The target is a response regulator from Pseudomonadota, possibly a single domain of the full protein. The site comprises one face of a helix near its N-terminus and the adjoining loops, and the binder is a nanobody (VHH).

Target sequence: MAIARVLLIEDNAANMDLARYILEAHGFACHEARDGETGVKAARERRPDLVLCDLRLPGIDGFGVLRALRADVAMAGVPIVALTAYAMVGDRDRVLSAGFDGYLAKPLDPQRFAHQVAGFLDVRLPDAGQAPTTPTQS

Starting nanobody: QLQLVESGGGLVQAGGSLRLSCTASGSYDIIGWFRQGPGKEREFVASIIASSGSTYYVDSVKGRFTISRDNAKNTLYLQMNSLKSEDTAVYYCAAVVVRDDGAELHWGKGTRVTVSS

The predicted pose of the binder on its target:
């Protein structure tokens, strides 16, 4: 089984693909939504363990997604984490005051991102062991 | 631009084995395999984290597939044993590379694996 199920709400295909790849490469399962309304539907239908939600989305924005999901009793206890292109002090305060459980700055750091996501879930990434090196032979 | 060249695909009977290769033209932070079966979405198969050497596998291939690499040749391998018809797919090598302006995801062109009953 996957470590956890993450819903990604992101309208930019390159950003979506990068986030999905990094999380899946670390043992997460991912579901994708390309706009806020589809994201809210997916959260209700899929019941993810964590929602990563871009703040800027077509239709309802990330704050609208947050409001809709917080109003859903079945989503109680599911971390909702903002993705933001710019992480200044004012942005952090606004995001956390709105009720997000945290935020992650873009561009994503591939060496930290999966561990940051695991941190919101109070899980540690499994020690999957070292990749075997194939012996060098002529 | 990082180049990823896959090889080793082919036709094999169920229960058989194949080894896929992917040669990278430069360094990477994460490298791995995805696959896309007929009429299906692309799915994660296996990965290596370059800095730690840690590996990850999708549950459906654990115990049957082994990801490994030869750093001297900058080549990634996927040893596929006990192949099943559901493993039929185009297998893609993919890598994440950190650049000055962020991270980029690069894909190979893919190599076809067909498992016959």
């Amino acid at each position: 089984m996957a470590i956890a199920r993450v819903l990604l709400i992101e309208d930019n295909a390159a950003n979506m693909d990068l986030a999905r790849y990094i999380l899946e490469a670390h043992g997460f399962a991912c579901h994708e939504a390309r706009d806020g309304e589809t994201g809210v539907k997916a959260a209700r239908e899929r019941r993810p363990d964590l929602v990563l939600c871009d703040l800027r989305l077509p239709g309802i924005d990330g704050f609208g997604v947050l409001r809709a999901l917080r109003a859903d009793v079945a989503m109680a206890g599911v971390p909702i984490v903002a993705l933001t292109a710019y992480a200044m002090v004012g942005d952090r305060d606004r995001v956390l005051s709105a009720g997000f459980d945290g935020y992650l700055a873009k561009p994503l750091d591939p060496q930290r991102f999966a561990h940051q996501v695991a941190g919101f879930l109070d899980v540690r990434l499994p020690d999957a062991g070292q990749a075997p090196t194939t012996p060098t032979q002529s | 631009q990082l180049q990823l060249v896959e090889s080793g695909g082919g036709l094999v009977q169920a229960g058989g084995s194949l080894r896929l290769s992917c040669t990278a033209s430069g360094s990477y932070d994460i490298i791995g395999w995805f696959r896309q079966g007929p009429g299906k979405e692309r799915e994660f198969v296996a990965s290596i984290i370059a800095s730690s050497g840690s590996t990850y596998y999708v549950d459906s291939v654990k115990g049957r597939f082994t990801i490994s690499r030869d750093n001297a040749k900058n080549t990634l391998y996927l040893q596929m044993n006990s192949l099943k018809s559901e493993d039929t797919a185009v297998y893609y090598c993919a890598a994440v590379v950190v650049r000055d302006d962020g991270a980029e995801l690069h894909w190979g062109k893919g190599t076809r694996v067909t498992v016959s009953s």

The starting nanobody covers the target helix from D17 to H26 and reaches the target loop at P110 and Q111. Numbering is sequential along each chain and follows no antibody scheme. All structures and effects on binding described here are computed predictions, not laboratory measurements. Each design changes the working design, meaning the best nanobody so far.

## Design 1: I30L

I30L moves a methyl branch in a side chain that rests against target Y21 and I22. The modeled complex suggests that this loosens binding relative to the starting design, which is kept. The variant has no reliable pose, so its contacts cannot explain the loss.

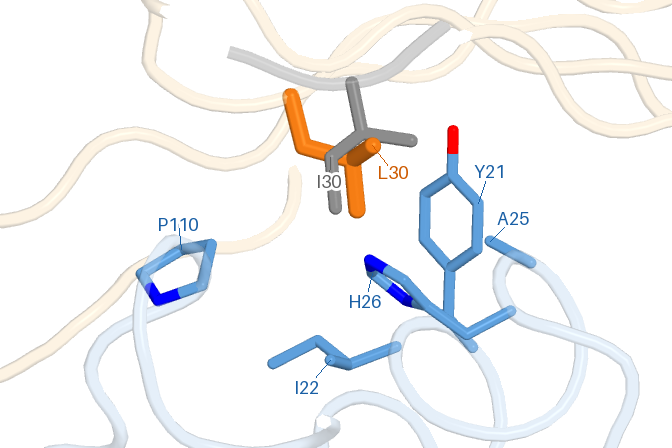
I30L, with the old side chain gray, the new one orange, and target Y21, I22, A25, H26 and P110 blue. In every panel, a dashed line is a polar contact in that particular model; the text counts only contacts that most of the models share.

## Design 2: S54I and L105D

S54I replaces a serine that grazes target G129, and L105D a leucine lying against target D17, L18 and Y21. For this variant, predicted binding strength shrinks sharply, and neither change is kept. No dependable pose emerges. Aspartate plausibly sacrifices hydrophobic packing and repels target D17, although S54I may contribute.

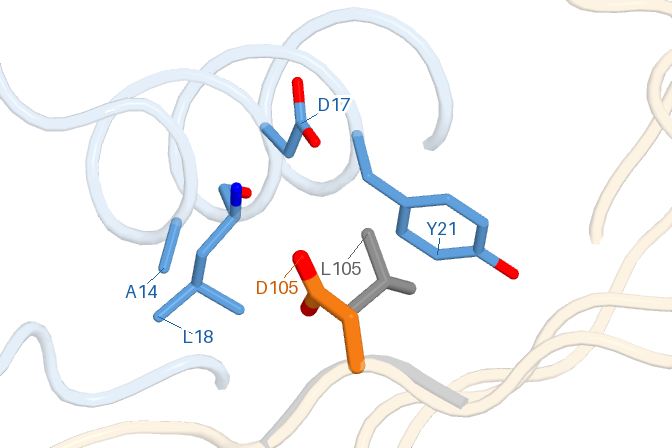
L105D, overlaid on the earlier pose, with target A14, D17, L18 and Y21.

## Design 3: S52L and A94R

S52L alters a marginal contact with target Q130, while A94R replaces an alanine that meets target Y21 through packing and a backbone hydrogen bond. With both applied, binding is predicted to be greatly reduced, and the pair is dropped. The binder's placement becomes uncertain. Arginine may be too large beside the tyrosine, but its effect is not isolated.

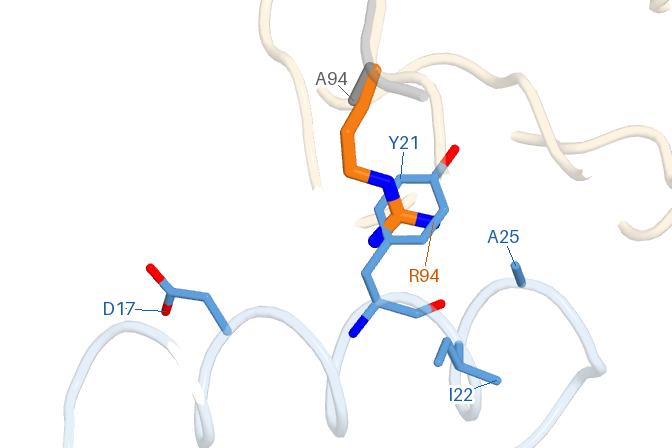
A94R, overlaid on the earlier pose, with target D17, Y21, I22 and A25.

## Design 4: I49H and Y56V

I49H and Y56V both replace residues touching target H26; the tyrosine also contacts target A25 and P126. The model suggests that the pair loosens binding, so the working design stands. Neither new side chain can be placed reliably. Added polarity, a lost aromatic ring or both may weaken packing at the helix end.

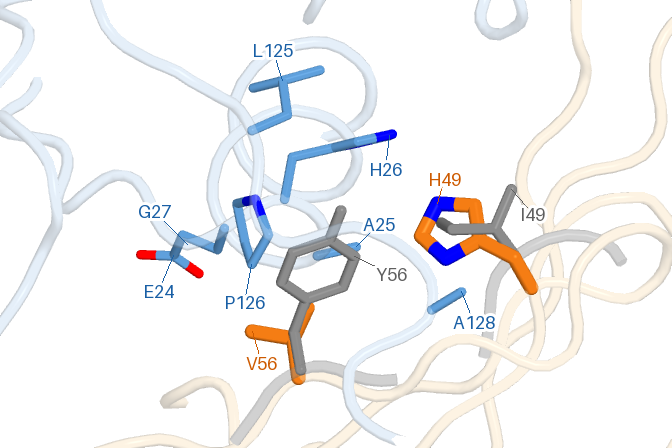
Y56V and I49H with target E24, A25, H26, G27, L125, P126 and A128.

## Design 5: D29W

D29W substitutes a large aromatic residue for an aspartate hydrogen-bonded to target Q111. Predicted binding strength grows substantially, and this becomes the working design.

The tryptophan contacts target I22, H26, P110, Q111 and A131, and probably helps by bridging helix and loop with a broad nonpolar surface. The pose also shifts: binder F44 reaches target Y21, binder I49 meets target A128, and binder S51 hydrogen-bonds to that alanine's backbone. In exchange, binder I30 leaves target I22, binder V96 leaves target P110, and binder S47 loses its bond to the target A25 backbone.

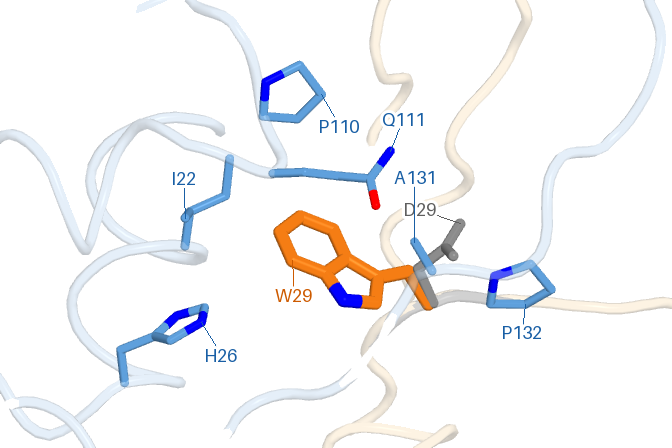
D29W, with the old binder overlaid on the new pose, beside target I22, H26, P110, Q111, A131 and P132.

## Design 6: R99Q

R99Q removes the charge from a residue that brushes the target's C-terminal tail, T133 to T136. With it applied, modeled binding is reduced, and arginine stays. Glutamine finds no lasting contact, and a backbone hydrogen bond between binder V98 and target T134 disappears, which may contribute to the decline.

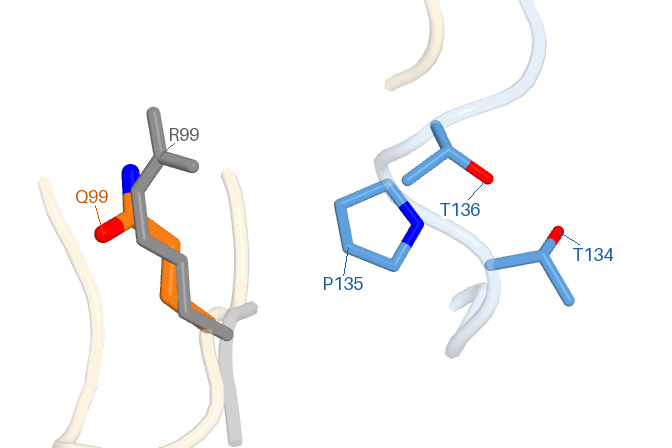
R99Q with target T134, P135 and T136.

## Design 7: A94V

A94V modestly enlarges the alanine that sits against target Y21. The modeled complex suggests essentially unchanged binding, and alanine is retained. Valine preserves both the packing and the backbone hydrogen bond, so a little extra volume appears to fit. The bond from binder V98 to target T134 is lost here too, without evident cost.

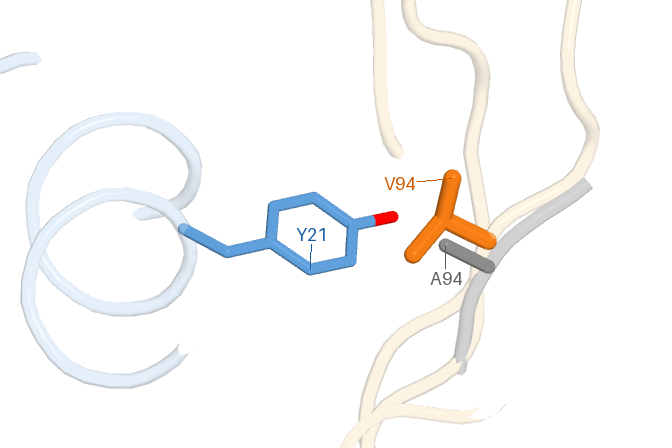
A94V with target Y21.

## Design 8: D100E

D100E lengthens an acidic side chain that only skims target T133 to T136. Predicted binding strength persists at about the same level, and the change is not adopted. Glutamate has no stable partner, and binder V98 again loses its bond to target T134. That loss alone is therefore unlikely to explain the R99Q result.

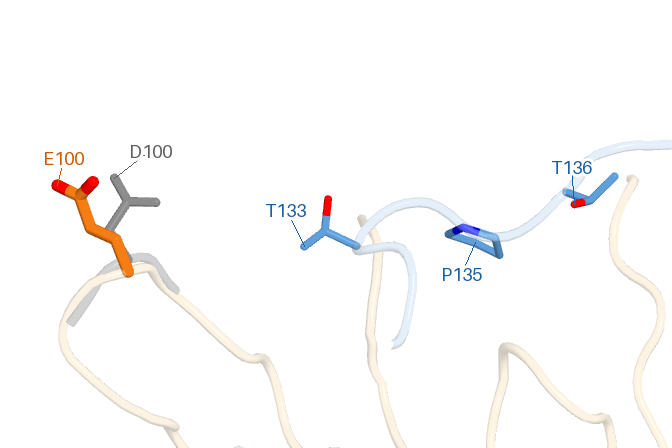
D100E with target T133, P135 and T136.

## Design 9: S52N and V97E

S52N and V97E replace residues now resting on target A128 and T134, respectively. With both applied, binding is expected to be reduced, and they are discarded. Neither new residue holds a consistent contact. In the shifted pose, binder S47 regains its bond to target A25, but binder W29, F44 and S51 lose interactions with target A131, Y21 and A128, respectively. A looser hold on the tail may be responsible, through either change.

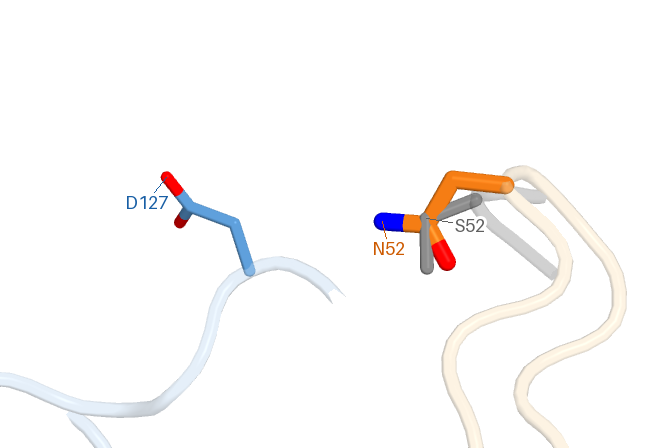
S52N, with the old binder overlaid on the new pose, beside target D127.

## Design 10: W29Y and I49Y

W29Y replaces the tryptophan spanning target I22, H26, P110, Q111 and A131, and I49Y the isoleucine against target H26 and A128. The model suggests that together they loosen binding considerably, and neither is kept.

Binder Y29 contacts only target P110 and Q111, hydrogen-bonding to the latter, while binder Y49 hydrogen-bonds to target H26. The pose moves, costing binder I30 its contact with target A25 and binder S51 and S52 theirs with target A128. The new polar bonds apparently do not repay the lost packing, though each change's share is unknown.

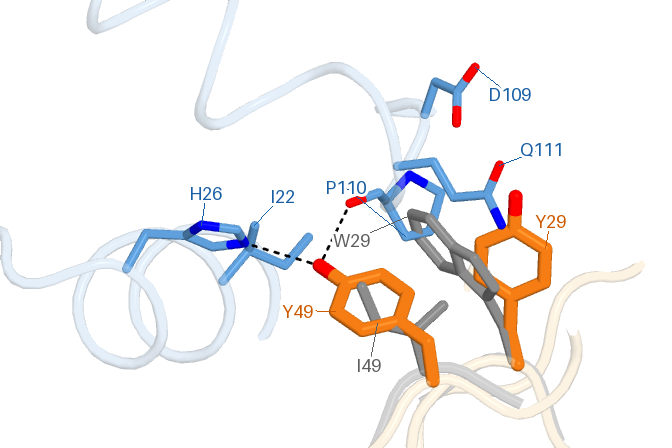
W29Y and I49Y, with the old binder overlaid on the new pose, beside target I22, H26, D109, P110 and Q111.

## Design 11: W29N

W29N puts a small amide in place of the ring between target I22 and P110. Computed binding strength shrinks steeply, and tryptophan remains. The complex has no well-defined arrangement; asparagine is probably too short and polar to connect helix and loop.

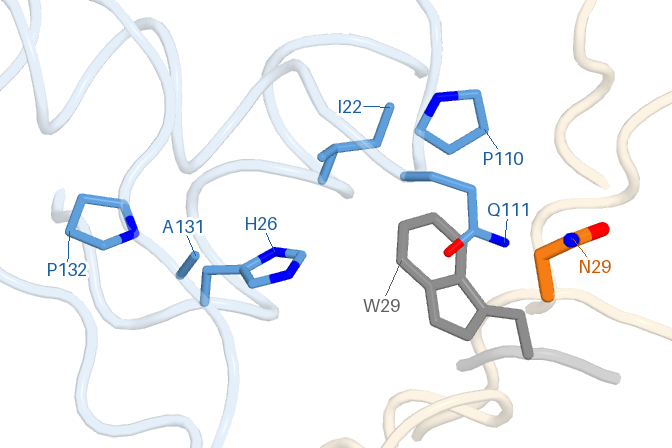
W29N with target I22, H26, P110, Q111, A131 and P132.

## Design 12: I30L and V98L

I30L revisits a residue now touching target Y21 and A25. V98L extends a valine that contacts target P110 and A131 and shares a backbone hydrogen bond with target T134. With both applied, predicted binding is enhanced, and both enter the working design.

Binder L30 keeps the same partners, while binder L98 lies against target P110 and Q111 and releases the tail. Binder W29, S52 and Y56 lose contact with target A131, A128 and H26, respectively. Better packing on the loop may explain the gain, but V98L is not isolated: the earlier I30L result comes from a different pose, before D29W.

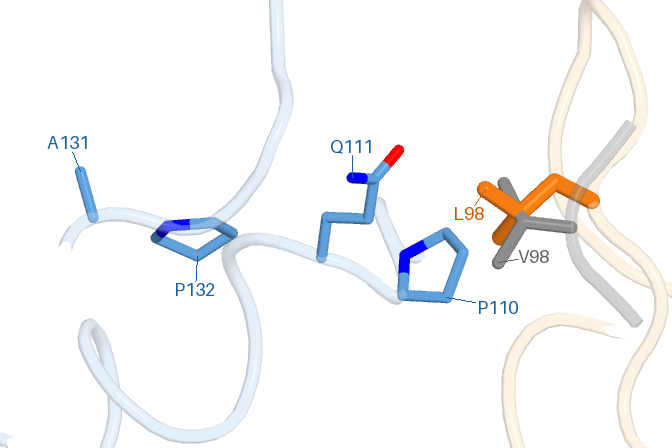
V98L with target P110, Q111, A131 and P132.

## Design 13: I49F

I49F introduces a phenyl ring where isoleucine now touches only target H26. The modeled complex suggests that this tightens binding, and it is carried forward.

Phenylalanine spans target A25, H26, A128 and G129. Binder W29 gives up target H26 for packing against target G129 and a hydrogen bond to its backbone, while binder S52 bonds to the target A128 backbone. The flat, nonpolar ring seems to fill the space between helix end and tail, holding the tail within reach of these partners.

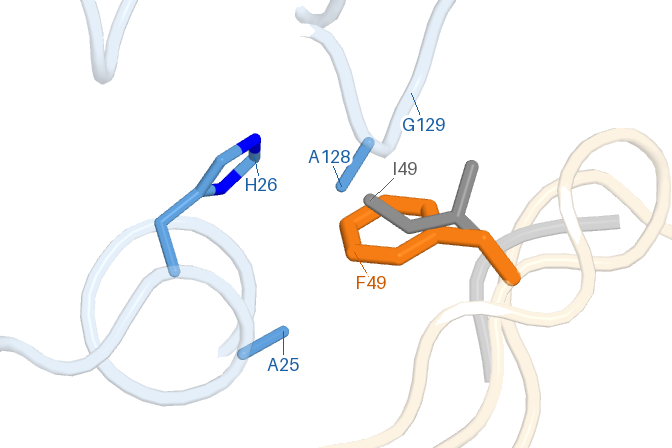
I49F with target A25, H26, A128 and G129.

## Design 14: F49L and A94M

F49L removes the ring contacting target A25, H26, A128 and G129, and A94M lengthens the side chain against target Y21. For this variant, predicted binding strength falls steeply, and both changes are rejected. No trustworthy pose results. Lost aromatic packing, crowding of the tyrosine or both could be responsible.

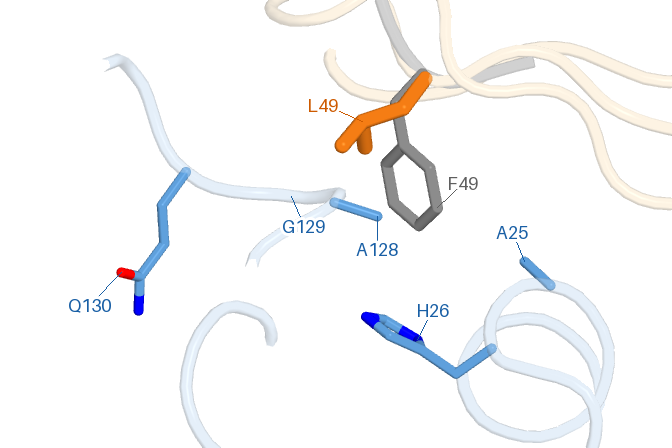
F49L, overlaid on the earlier pose, with target A25, H26, A128, G129 and Q130.

## Design 15: W29D

W29D restores the original aspartate where tryptophan touches target I22, P110, Q111 and G129. With this reversion, modeled binding is greatly reduced, so tryptophan stays. The binder no longer settles into a clear position, suggesting that the other adopted changes cannot compensate for losing this ring.

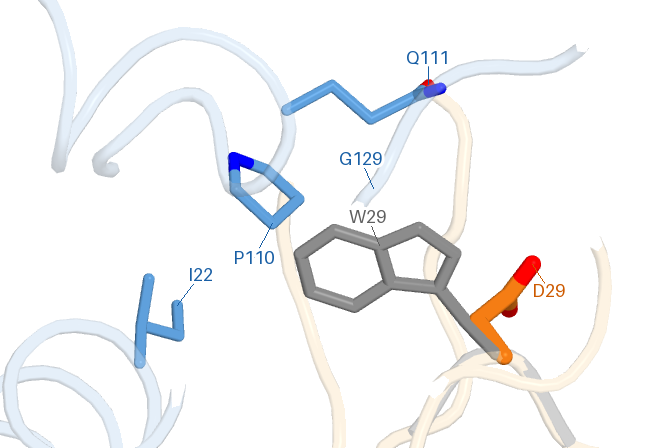
W29D, overlaid on the earlier pose, with target I22, P110, Q111 and G129.

## Design 16: G32S

G32S adds a small polar side chain to a glycine whose backbone hydrogen-bonds to target Y21. The model suggests much looser binding, and glycine is retained.

Serine keeps that bond and adds packing and its own hydrogen bond to the tyrosine, while binder S47 gains packing and a hydrogen bond at target A25. However, binder F44 loses target Y21, and binder W29 loses target G129. Even a small side chain may act as a wedge here, gaining local contacts while unseating the aromatic residues.

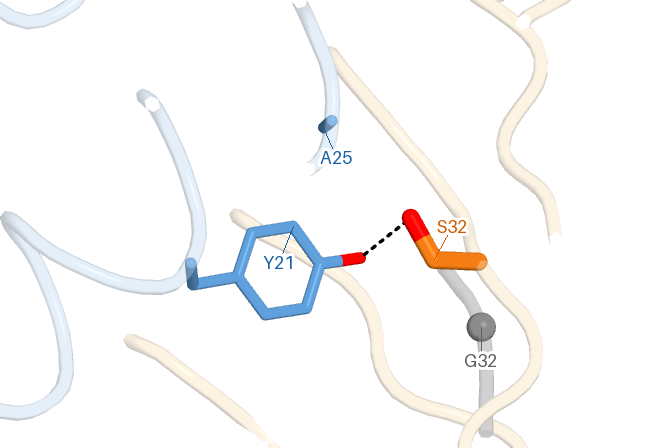
G32S with target Y21 and A25.

## Design 17: G32L

G32L places a bulky hydrophobic side chain at the same glycine beside target Y21. Predicted binding strength shrinks drastically, and the change is set aside. The pose is unresolved, but together with G32S the result points to a shortage of space, regardless of polarity.

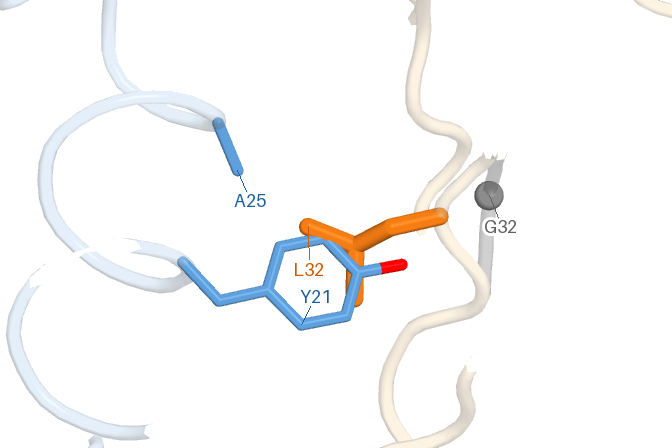
G32L, overlaid on the earlier pose, with target Y21 and A25.

## Design 18: L105Y

L105Y exchanges the leucine against target D17, L18 and Y21 for an aromatic residue. With it applied, binding is predicted to be strongly reduced, and leucine is kept. Tyrosine still touches target D17 and Y21 but misses L18, suggesting that a branched aliphatic side chain fits this stretch of helix better.

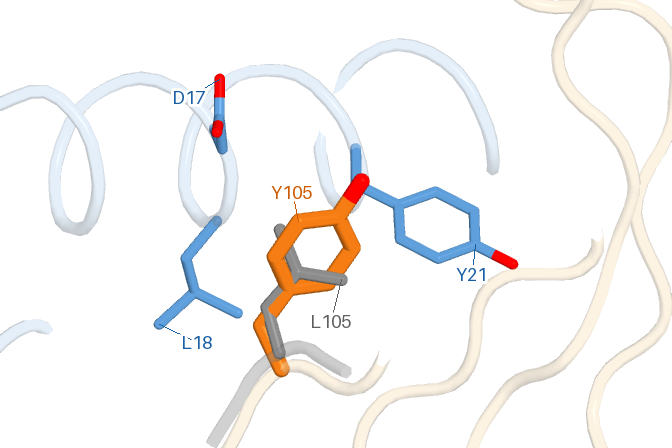
L105Y with target D17, L18 and Y21.

## Final design and target preferences

The best design overall is design 13, carrying D29W, I30L, I49F and V98L. It is predicted to bind far better than the starting nanobody, with a confidently modeled interface.

Final nanobody: QLQLVESGGGLVQAGGSLRLSCTASGSYWLIGWFRQGPGKEREFVASIFASSGSTYYVDSVKGRFTISRDNAKNTLYLQMNSLKSEDTAVYYCAAVVLRDDGAELHWGKGTRVTVSS

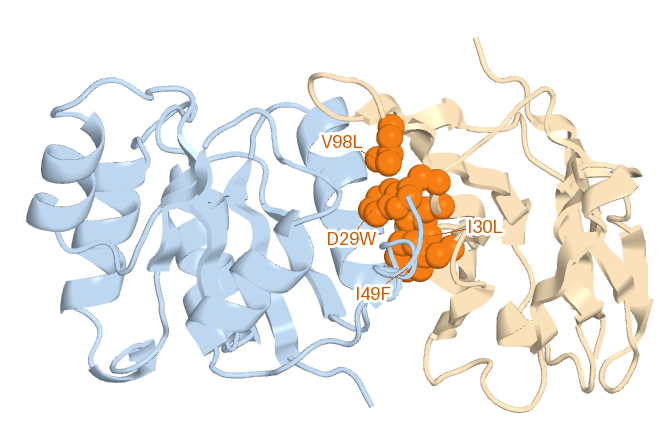
The final complex, with the target pale blue, the binder pale orange, and side chains that differ from the start as orange spheres.

The predictions favor a binder that closely surrounds target Y21. Binder L30, F34, F44, V96 and L105 supply hydrophobic packing, while the backbones of binder G32 and A94 hydrogen-bond to it. Binder position 32 favors glycine, and position 94 accepts alanine or valine. Leucine is preferred at binder position 105, where it joins V96 and A103 in covering target L18. A salt bridge from binder R42 to target D17 accompanies this core, although no design tests its value.

Beyond the core, the models favor aromatic residues that link the helix to neighboring segments: tryptophan at binder position 29, across target I22, P110, Q111 and G129, and phenylalanine at binder position 49, across target A25, H26, A128 and G129. Leucines at binder positions 30 and 98 are favored as a pair, and arginine is preferred over glutamine at 99 for reasons the contacts leave unclear.

The predictions argue against small polar residues at binder position 29, added side chains at 32 and tyrosine at 105. Paired changes also caution, less conclusively, against long side chains at 94, polar rings at 49 and aspartate at 105. Overall, they favor close nonpolar fit over extra hydrogen bonds gained at its expense.